# Minibinder variants against a bacterial DUF433 domain-containing protein

The target was a DUF433 domain-containing protein from bacteria.

Target sequence: MTLASNGQVAIIRTERGLAIAGTRITVYDVMDYLKAQYPPKLIREKLGLNDEQIHSALAYIETHRTEVEAEYQECLRTAAEIRQYWEERNRERFAKIAAIPPKPDQEALRAKLQAWKARIEAQS

Starting binder: SEEERIKKEKEILEIFFALRGIDFKDHLKELVKEFFKEEKESKSRAYYLFDRKAAEEYLISIYFDRLKKELLQ

The predicted pose of the binder on its target:
């Protein structure tokens, strides 16, 4: 809920964090590309935004840099914790599946898997 | 392309699971259900950033990393 002025697009607080009004895109999505040093035009294209949307998001980020940076770093830490949790949770589950002997009558599938494995081994 | 990489990773996982009599697509559906059940309990902002497609792709990548370790050890 901000004043519309000369093509500005609001940045609003949602349950997903700070988002560009009318989209599902957050300032943290923009931050990912900024940290990767993408120029604004490329960020716009990657995120499917118009010029007003990307420029308003960048202006918001620079005006509220400390707050946005802190929230962004929290998202990164939380995402890393979620990944570690799910990797640990699924380690034993995957191991049980891998221990099942492959079926003998699936030669086409085995060939596809072996071809992929050979390609990966050749690259390393 | 990210989308092509995920599609290929999913295809390889489907083959590995099918060789063991398991439908990976069904397995993935159950993982996605678990993921969003955990999201509601955690109230983490990172979970709120996931839609169903993003969560599915994330779980595919986790499983594929395990598959690589299994096949290349």
């Amino acid at each position: 809920m901000t004043l519309a002025s000369n093509g500005q697009v609001a940045i609003i607080r949602t349950e997903r964090g700070l988002a560009i009004a009318g989209t599902r895109i957050t300032v943290y999505d923009v931050m990912d590309y900024l940290k990767a040093q993408y120029p604004p035009k490329l960020i716009r294209e990657k995120l499917g935004l118009n010029d007003e949307q990307i420029h308003s998001a960048l202006a918001y980020i620079e005006t509220h840099r400390t707050e946005v940076e802190a929230e962004y770093q929290e998202c990164l830490r939380t995402a890393a914790e979620i990944r570690q949790y799910w990797e640990e949770r699924n380690r034993e589950r995957f191991a049980k599946i891998a221990a099942i002997p492959p079926k003998p009558d699936q030669e086409a599938l085995r060939a596809k898997l072996q071809a992929w494995k050979a390609r990966i081994e050749a690259q390393s | 392309s990210e989308e092509e990489r995920i599609k290929k990773e999913k295809e390889i996982l489907e083959i590995f699971f099918a060789l063991r009599g398991i439908d990976f697509k069904d397995h993935l559906k159950e993982l996605v259900k678990e993921f969003f059940k955990e999201e509601k309990e955690s109230k983490s902002r990172a979970y709120y950033l996931f839609d169903r497609k993003a969560a599915e792709e994330y779980l595919i990548s986790i499983y594929f990393d395990r598959l690589k370790k299994e096949l290349l050890q």

All structures and outcomes described here were predicted by computation, not measured in an experiment.

## Design 1: R20->Y

In the binder's first helix, R20 lay against the target's I97 and I100 and hydrogen-bonded to both backbones. Carrying R20->Y, the binder was predicted to attach less firmly, so the starting design remained the incumbent, the best so far. Tyrosine touched target I100 and P102 but made neither hydrogen bond, suggesting that packing alone could not replace a flexible donor here.

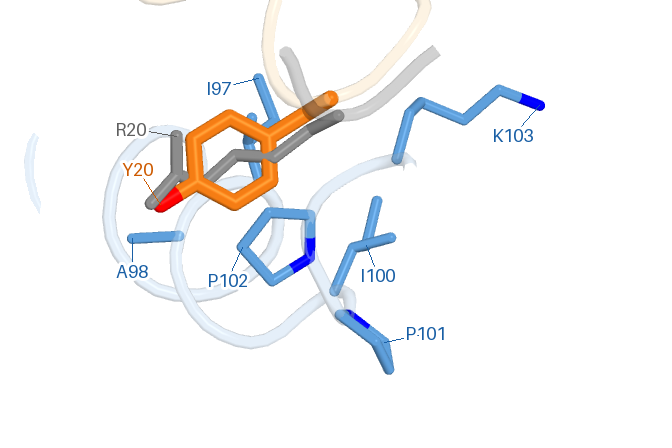
R20->Y near target I97, I100 and P102, with the old side chain gray, the new one orange and target residues blue. Dashes in these pictures mark polar contacts in a single prediction; the description keeps to bonds found in a majority of the models.

## Design 2: R20->F and H27->V

The same arginine became phenylalanine, while H27, which rested on the target's R93 from helix 2, became valine. Placed in the incumbent, the pair shifted predicted binding very unfavorably and was dropped. F20 met target I97, I100 and P102, and V27 hardly reached R93. The missing hydrogen bonds and the reduced packing at position 27 may both have contributed.

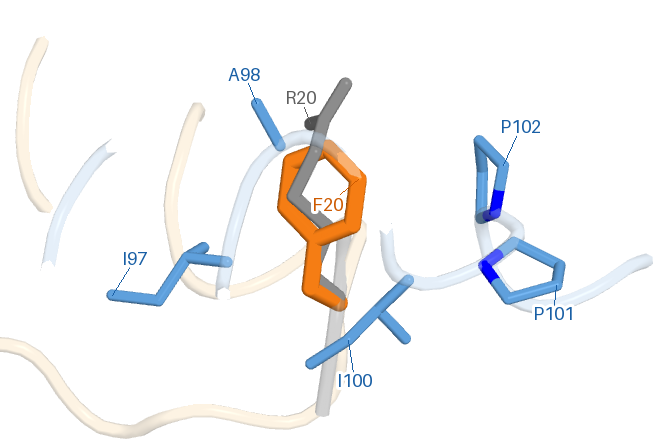
R20->F beside target I97, I100 and P102.

## Design 3: A18->Y, E34->L and D51->E

A18 in helix 1 grazed target K103 and L109. E34 in helix 2 touched target W86 and formed salt bridges with R89 and R93, while the binder's loop residue D51 paired with target R24. With these mutations, the modelled association seemed to hold, and the incumbent stayed. Y18 reached target Q106 and L109, L34 kept only W86, and E51 preserved its bridge. New packing may have offset the lost charge pairs.

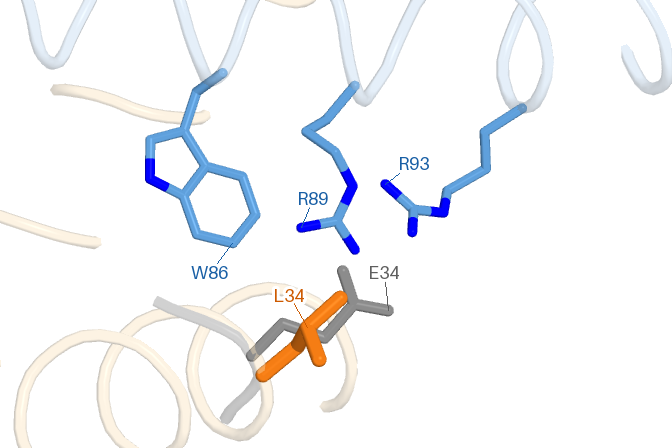
E34->L with target W86, R89 and R93.

## Design 4: I22->F and S44->N

Both positions lay in binder loops, I22 against target I97 and S44 just brushing T78 and I82. Carrying both mutations, the binder was expected to attach about as firmly, and neither was kept. F22 added target I100 and N44 settled against I82, but the extra contact apparently mattered little.

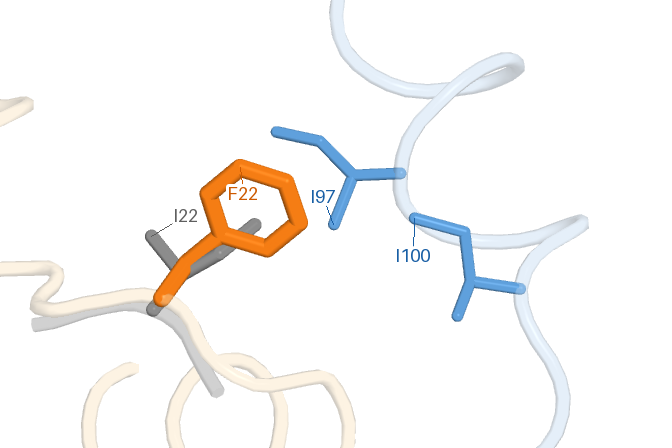
I22->F next to target I97 and I100.

## Design 5: I12->A and R66->M

I12 in helix 1 touched target W116, and R66 in helix 4 lay on target F94, close to the positive R91. These mutations shifted predicted binding favorably, making this design the incumbent. A12 still reached W116, while M66 contacted target N90 and F94. Relief of an uncompensated repulsion between arginines was a plausible reason, although neither mutation was tested alone.

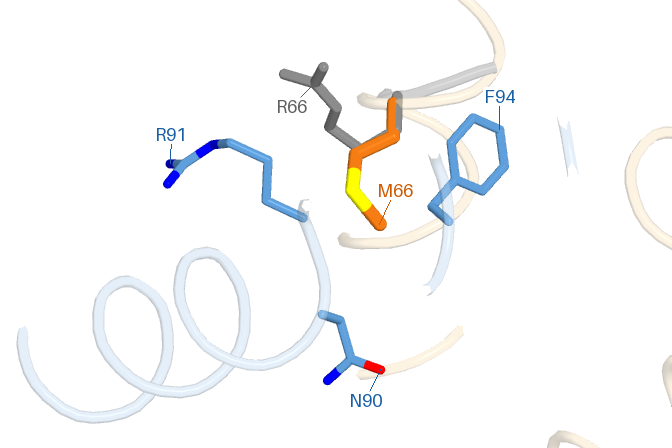
R66->M among target N90, R91 and F94.

## Design 6: K8->D and F35->I

K8 in helix 1 leaned on target W116, and F35 in helix 2 on target I82 and W86. With K8->D and F35->I, the computed association seemed to hold, so the incumbent stood. I35 gave up I82, but both new residues kept their tryptophan contacts, which may explain the tolerance.

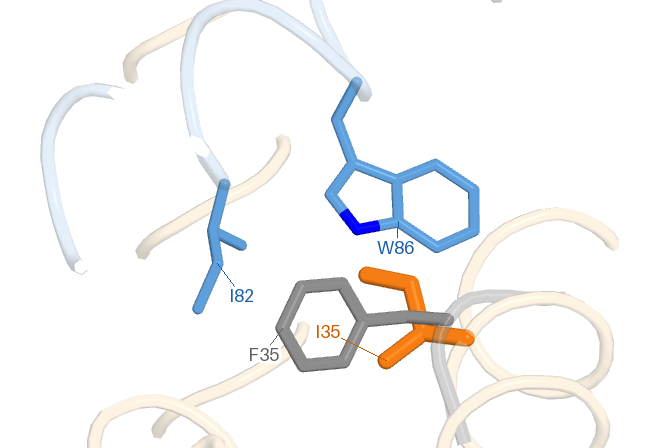
F35->I beside target I82 and W86.

## Design 7: Y58->M

Y58 in helix 4 lay along target R83 and hydrogen-bonded to the backbone of A79. Carrying Y58->M, the binder was predicted to attach more firmly, and the mutation was carried forward. Methionine lost the hydrogen bond but touched both R83 and W86 of the target, while binder F50 gained contact with A79. A flexible, nonpolar chain probably fitted this helical surface better than a rigid ring.

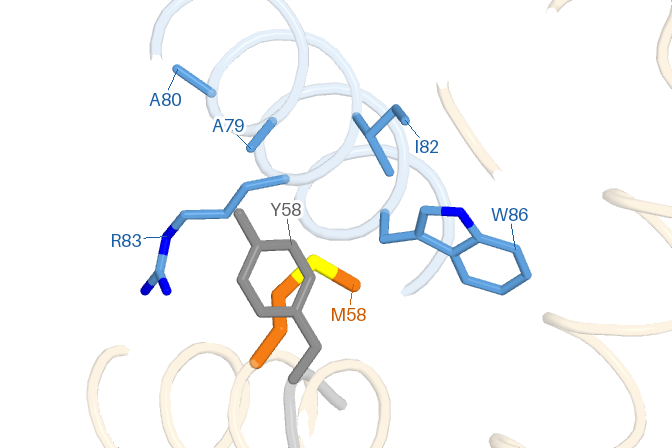
Y58->M with target A79, I82, R83 and W86.

## Design 8: A12->L and F64->Y

A12 and F64 touched target W116 from the binder's first and fourth helices. When placed in the incumbent, the two mutations left predicted binding about where it was, and were not retained. Both new side chains still met W116, so the added bulk and hydroxyl group seemed to offer no net benefit.

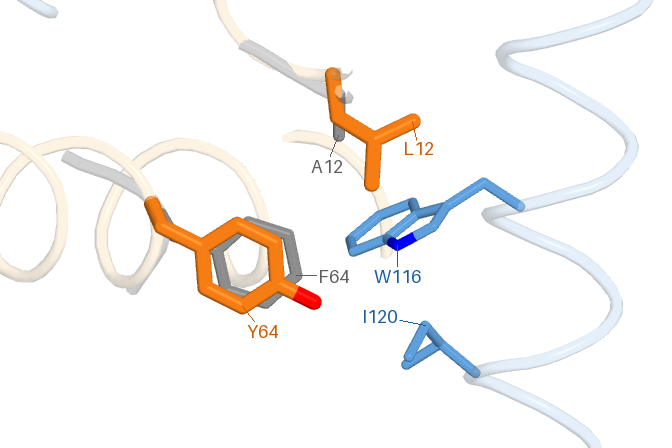
F64->Y and A12->L near target W116 and I120.

## Design 9: F64->I and L72->I

In helix 4, F64 contacted target W116, and L72 contacted target I120 and E121. With isoleucine at both positions, the modelled association seemed to hold, leaving the incumbent in place. I72 kept both partners, whereas I64 had no lasting contact. Binder E9 and L67 now touched W116, perhaps compensating for the missing ring.

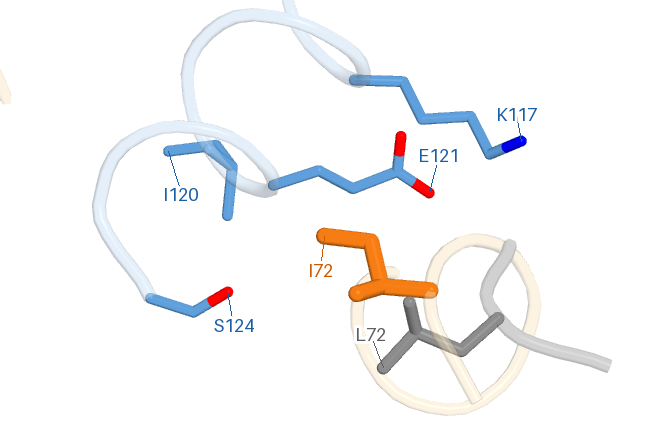
L72->I alongside target K117, I120 and E121.

## Design 10: A12->S and R45->H

A12 rested on target W116, while R45 in helix 3 only skimmed target E15. Carrying these mutations, the binder was expected to attach less firmly, and both were discarded. S12 still touched W116, and H45 contacted target R16 and hydrogen-bonded to the E15 backbone. The contacts did not explain the decline, though placing a hydroxyl against tryptophan may have carried a desolvation cost.

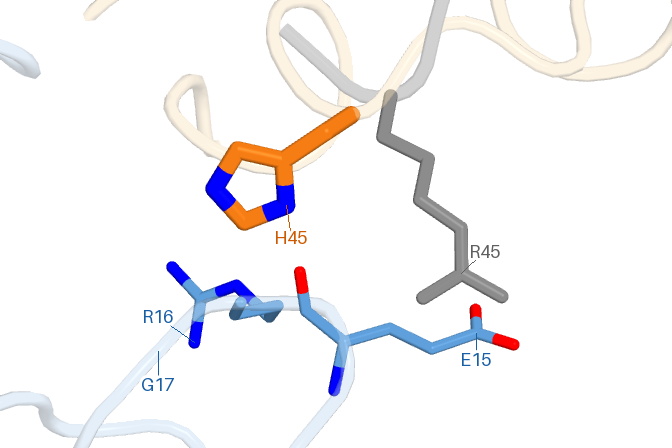
R45->H near target E15, R16 and G17.

## Design 11: H27->F and M66->K

Binder H27 touched target R93, and binder M66 touched N90 and F94. Together, the mutations left computed binding essentially unchanged, and the incumbent stayed. F27 added target I97. K66 returned a positive charge to the vicinity of target R91, but also made a salt bridge and a backbone hydrogen bond with E87, which may have balanced the repulsion.

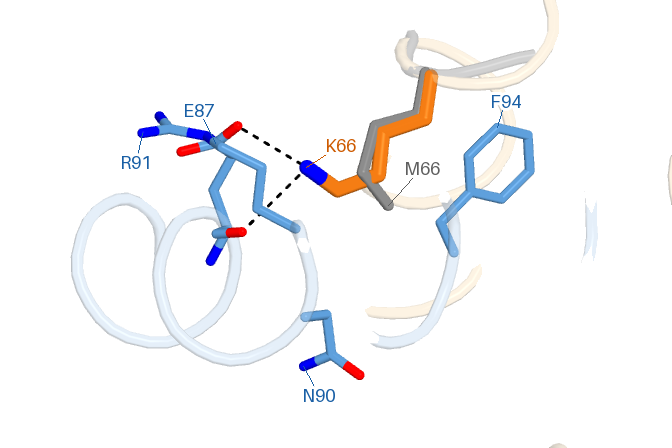
M66->K among target E87, N90, R91 and F94.

## Design 12: E3->W, F17->Y and I62->H

In helix 1, E3 had no stable partner and F17 touched target F94 and I97. I62 in helix 4 sat against target R83, W86 and E87. With the three mutations, the predicted association seemed to deteriorate, and none was kept. W3 found no partner, Y17 lost F94, and H62 lost W86. Poorer nonpolar packing around W86 was one possible cause, but the effects could not be separated.

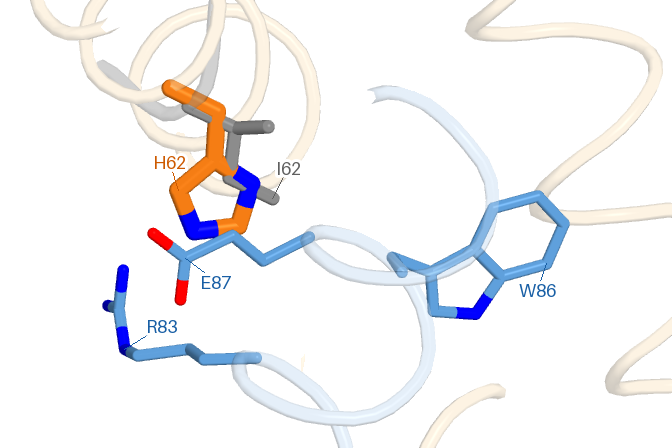
I62->H beside target R83, W86 and E87.

## Design 13: R5->Q, K10->E and M66->Q

R5 and K10 in helix 1 made no persistent contact, while M66 lay on target N90 and F94. Carrying all three mutations, the binder was predicted to attach with similar firmness, so the incumbent remained. Q5 and E10 stayed off the interface, and Q66 kept only F94. Position 66 apparently did not require methionine itself.

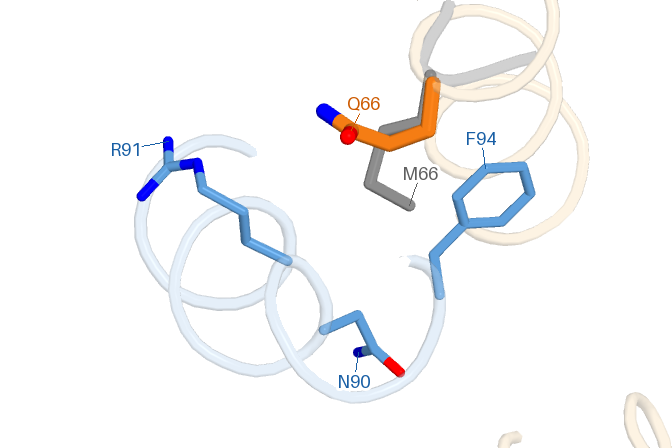
M66->Q with target N90, R91 and F94.

## Design 14: R20->K and L49->F

R20 now touched target I97, I100 and P102 and hydrogen-bonded to the I100 backbone. L49 in helix 3 covered target C75, T78 and A79. Placed in the incumbent, the mutations left modelled binding about where it was and were not adopted. F49 lost A79, while K20 bonded to the backbones of target A98 and I100. Unlike the aromatic replacements, lysine probably preserved arginine's role as a donor.

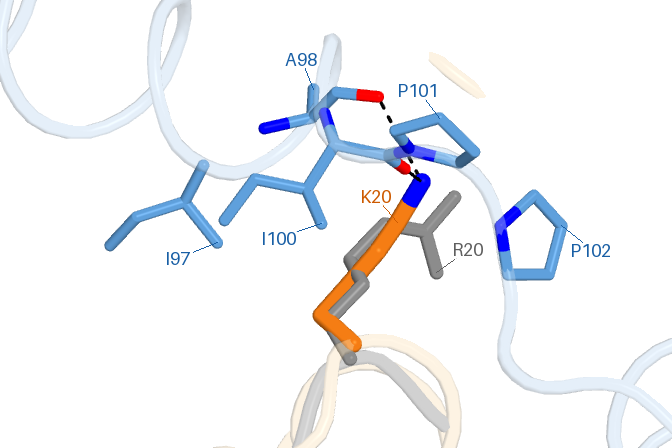
R20->K near target I97, A98, I100 and P102.

## Design 15: S61->E

S61 in helix 4 hydrogen-bonded to target R83. With S61->E, the computed association seemed to hold, and serine was retained. Glutamate formed a salt bridge with R83 instead. Charged groups give up favorable contacts with water when they pair, which may be why the exchange gained nothing evident.

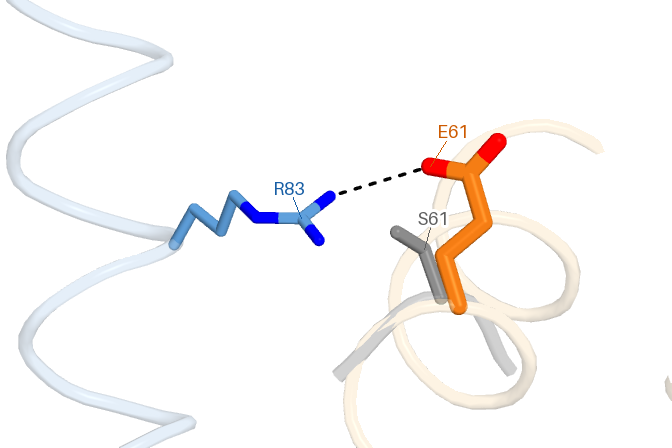
S61->E beside target R83.

## Design 16: F17->S, S42->K and A54->K

F17 lay against target F94 and I97, whereas S42 in helix 2 and A54 in helix 4 had no regular partners. Carrying these mutations, the binder was predicted to attach more firmly and became the incumbent. S17 only grazed target I97 and K42 only grazed Y85, but K54 formed a salt bridge with target D29. Binder I22 and H27 also gained contacts with target I100 and I97, respectively. The new bridge and the repacking may both have helped, though no mutation could be credited individually.

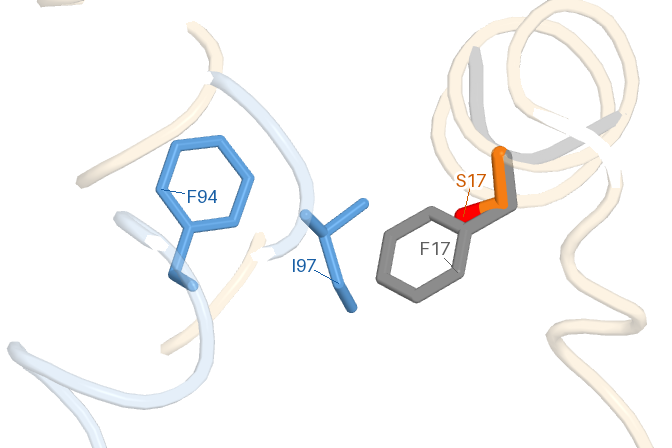
F17->S next to target F94 and I97.

## Design 17: R45->W and K53->F

R45 in helix 3 now rested on target T78, and K53 in helix 4 brushed target Y33. The two mutations shifted predicted binding very unfavorably and were rejected. W45 spread over target T78, E81 and I82, F53 had no lasting contact, and binder Y48 lost its packing against target E15. The contacts alone did not explain so large a decline. Losing two positive charges, or accommodating two rings, might have been responsible.

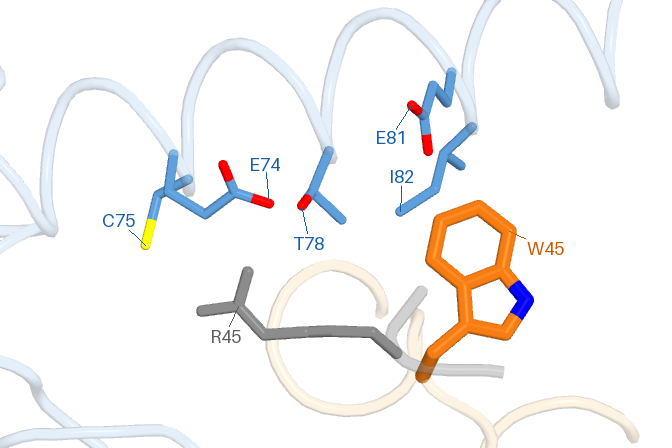
R45->W alongside target T78, E81 and I82.

## Design 18: F50->L

F50, in the loop between binder helices 3 and 4, pressed against target A79 and I82. With F50->L, the modelled association seemed to deteriorate, so phenylalanine stayed. Leucine lost A79 and scarcely reached I82, suggesting that it was too small to cover this nonpolar patch.

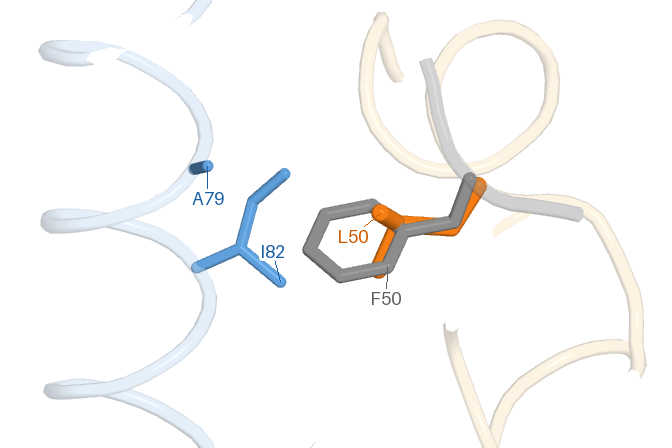
F50->L beside target A79 and I82.

## Design 19: L59->F and L67->M

In helix 4, L59 made only glancing contact with target N90, and L67 lay on target F94. Carrying both mutations, the binder was expected to attach about as firmly, and the incumbent stood. M67 kept F94, while F59 reached target W86, perhaps adding little because several binder residues already surrounded that ring.

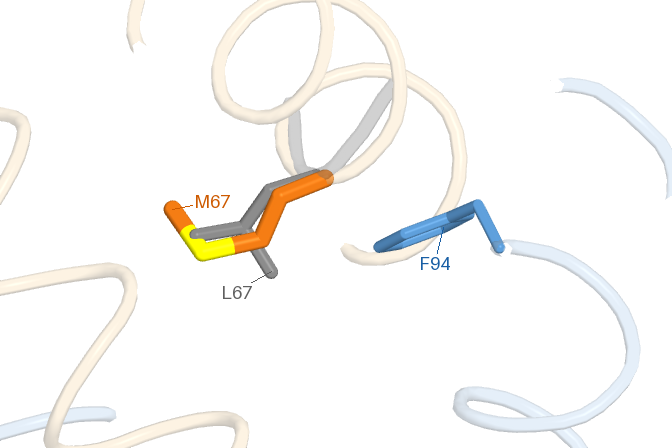
L67->M next to target F94.

## The final design

Design 16 was the best overall and was predicted to bind far better than the start. It carried I12->A, F17->S, S42->K, A54->K, Y58->M and R66->M.

Final binder: SEEERIKKEKEALEIFSALRGIDFKDHLKELVKEFFKEEKEKKSRAYYLFDRKKAEEMLISIYFDMLKKELLQ

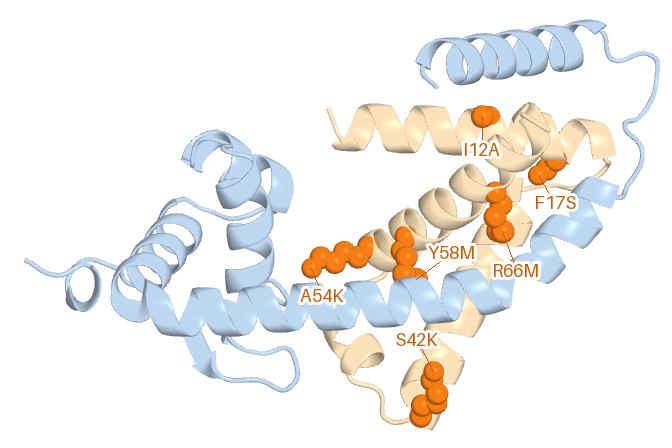
The whole final complex, with the target pale blue, the binder pale orange and side chains that differ from the start as orange spheres.

## What this target wants from a binder

The predictions favored well-fitted nonpolar packing along the target's helices. Binder F50, M58 and I62 covered the patch formed by target A79, I82, R83 and W86. Single mutations supported phenylalanine over leucine at position 50 and methionine over tyrosine at 58, while the case for isoleucine at 62 was less direct. Binder I15, F16, L19 and L71 covered the stretch from target F94 to K117, but were never varied.

Among polar contacts, the predictions favored a long hydrogen-bond donor, arginine or lysine, at binder position 20 to reach the backbone of target I100. They also favored designs with lysine at 54, opposite target D29, and with methionine, glutamine or a salt-bridged lysine replacing arginine at 66, near target R91. Both of these preferences came from combined mutations.

The predictions argued against aromatic residues at binder position 20 and against shrinking F50 to leucine. They also disfavored R45->W with K53->F, A12->S with R45->H, and I62->H with E3->W and F17->Y. Larger side chains at 18, 22 or 59 added contacts in designs whose predicted binding did not improve, so fit and chemistry appeared to matter more than simply touching more of the target.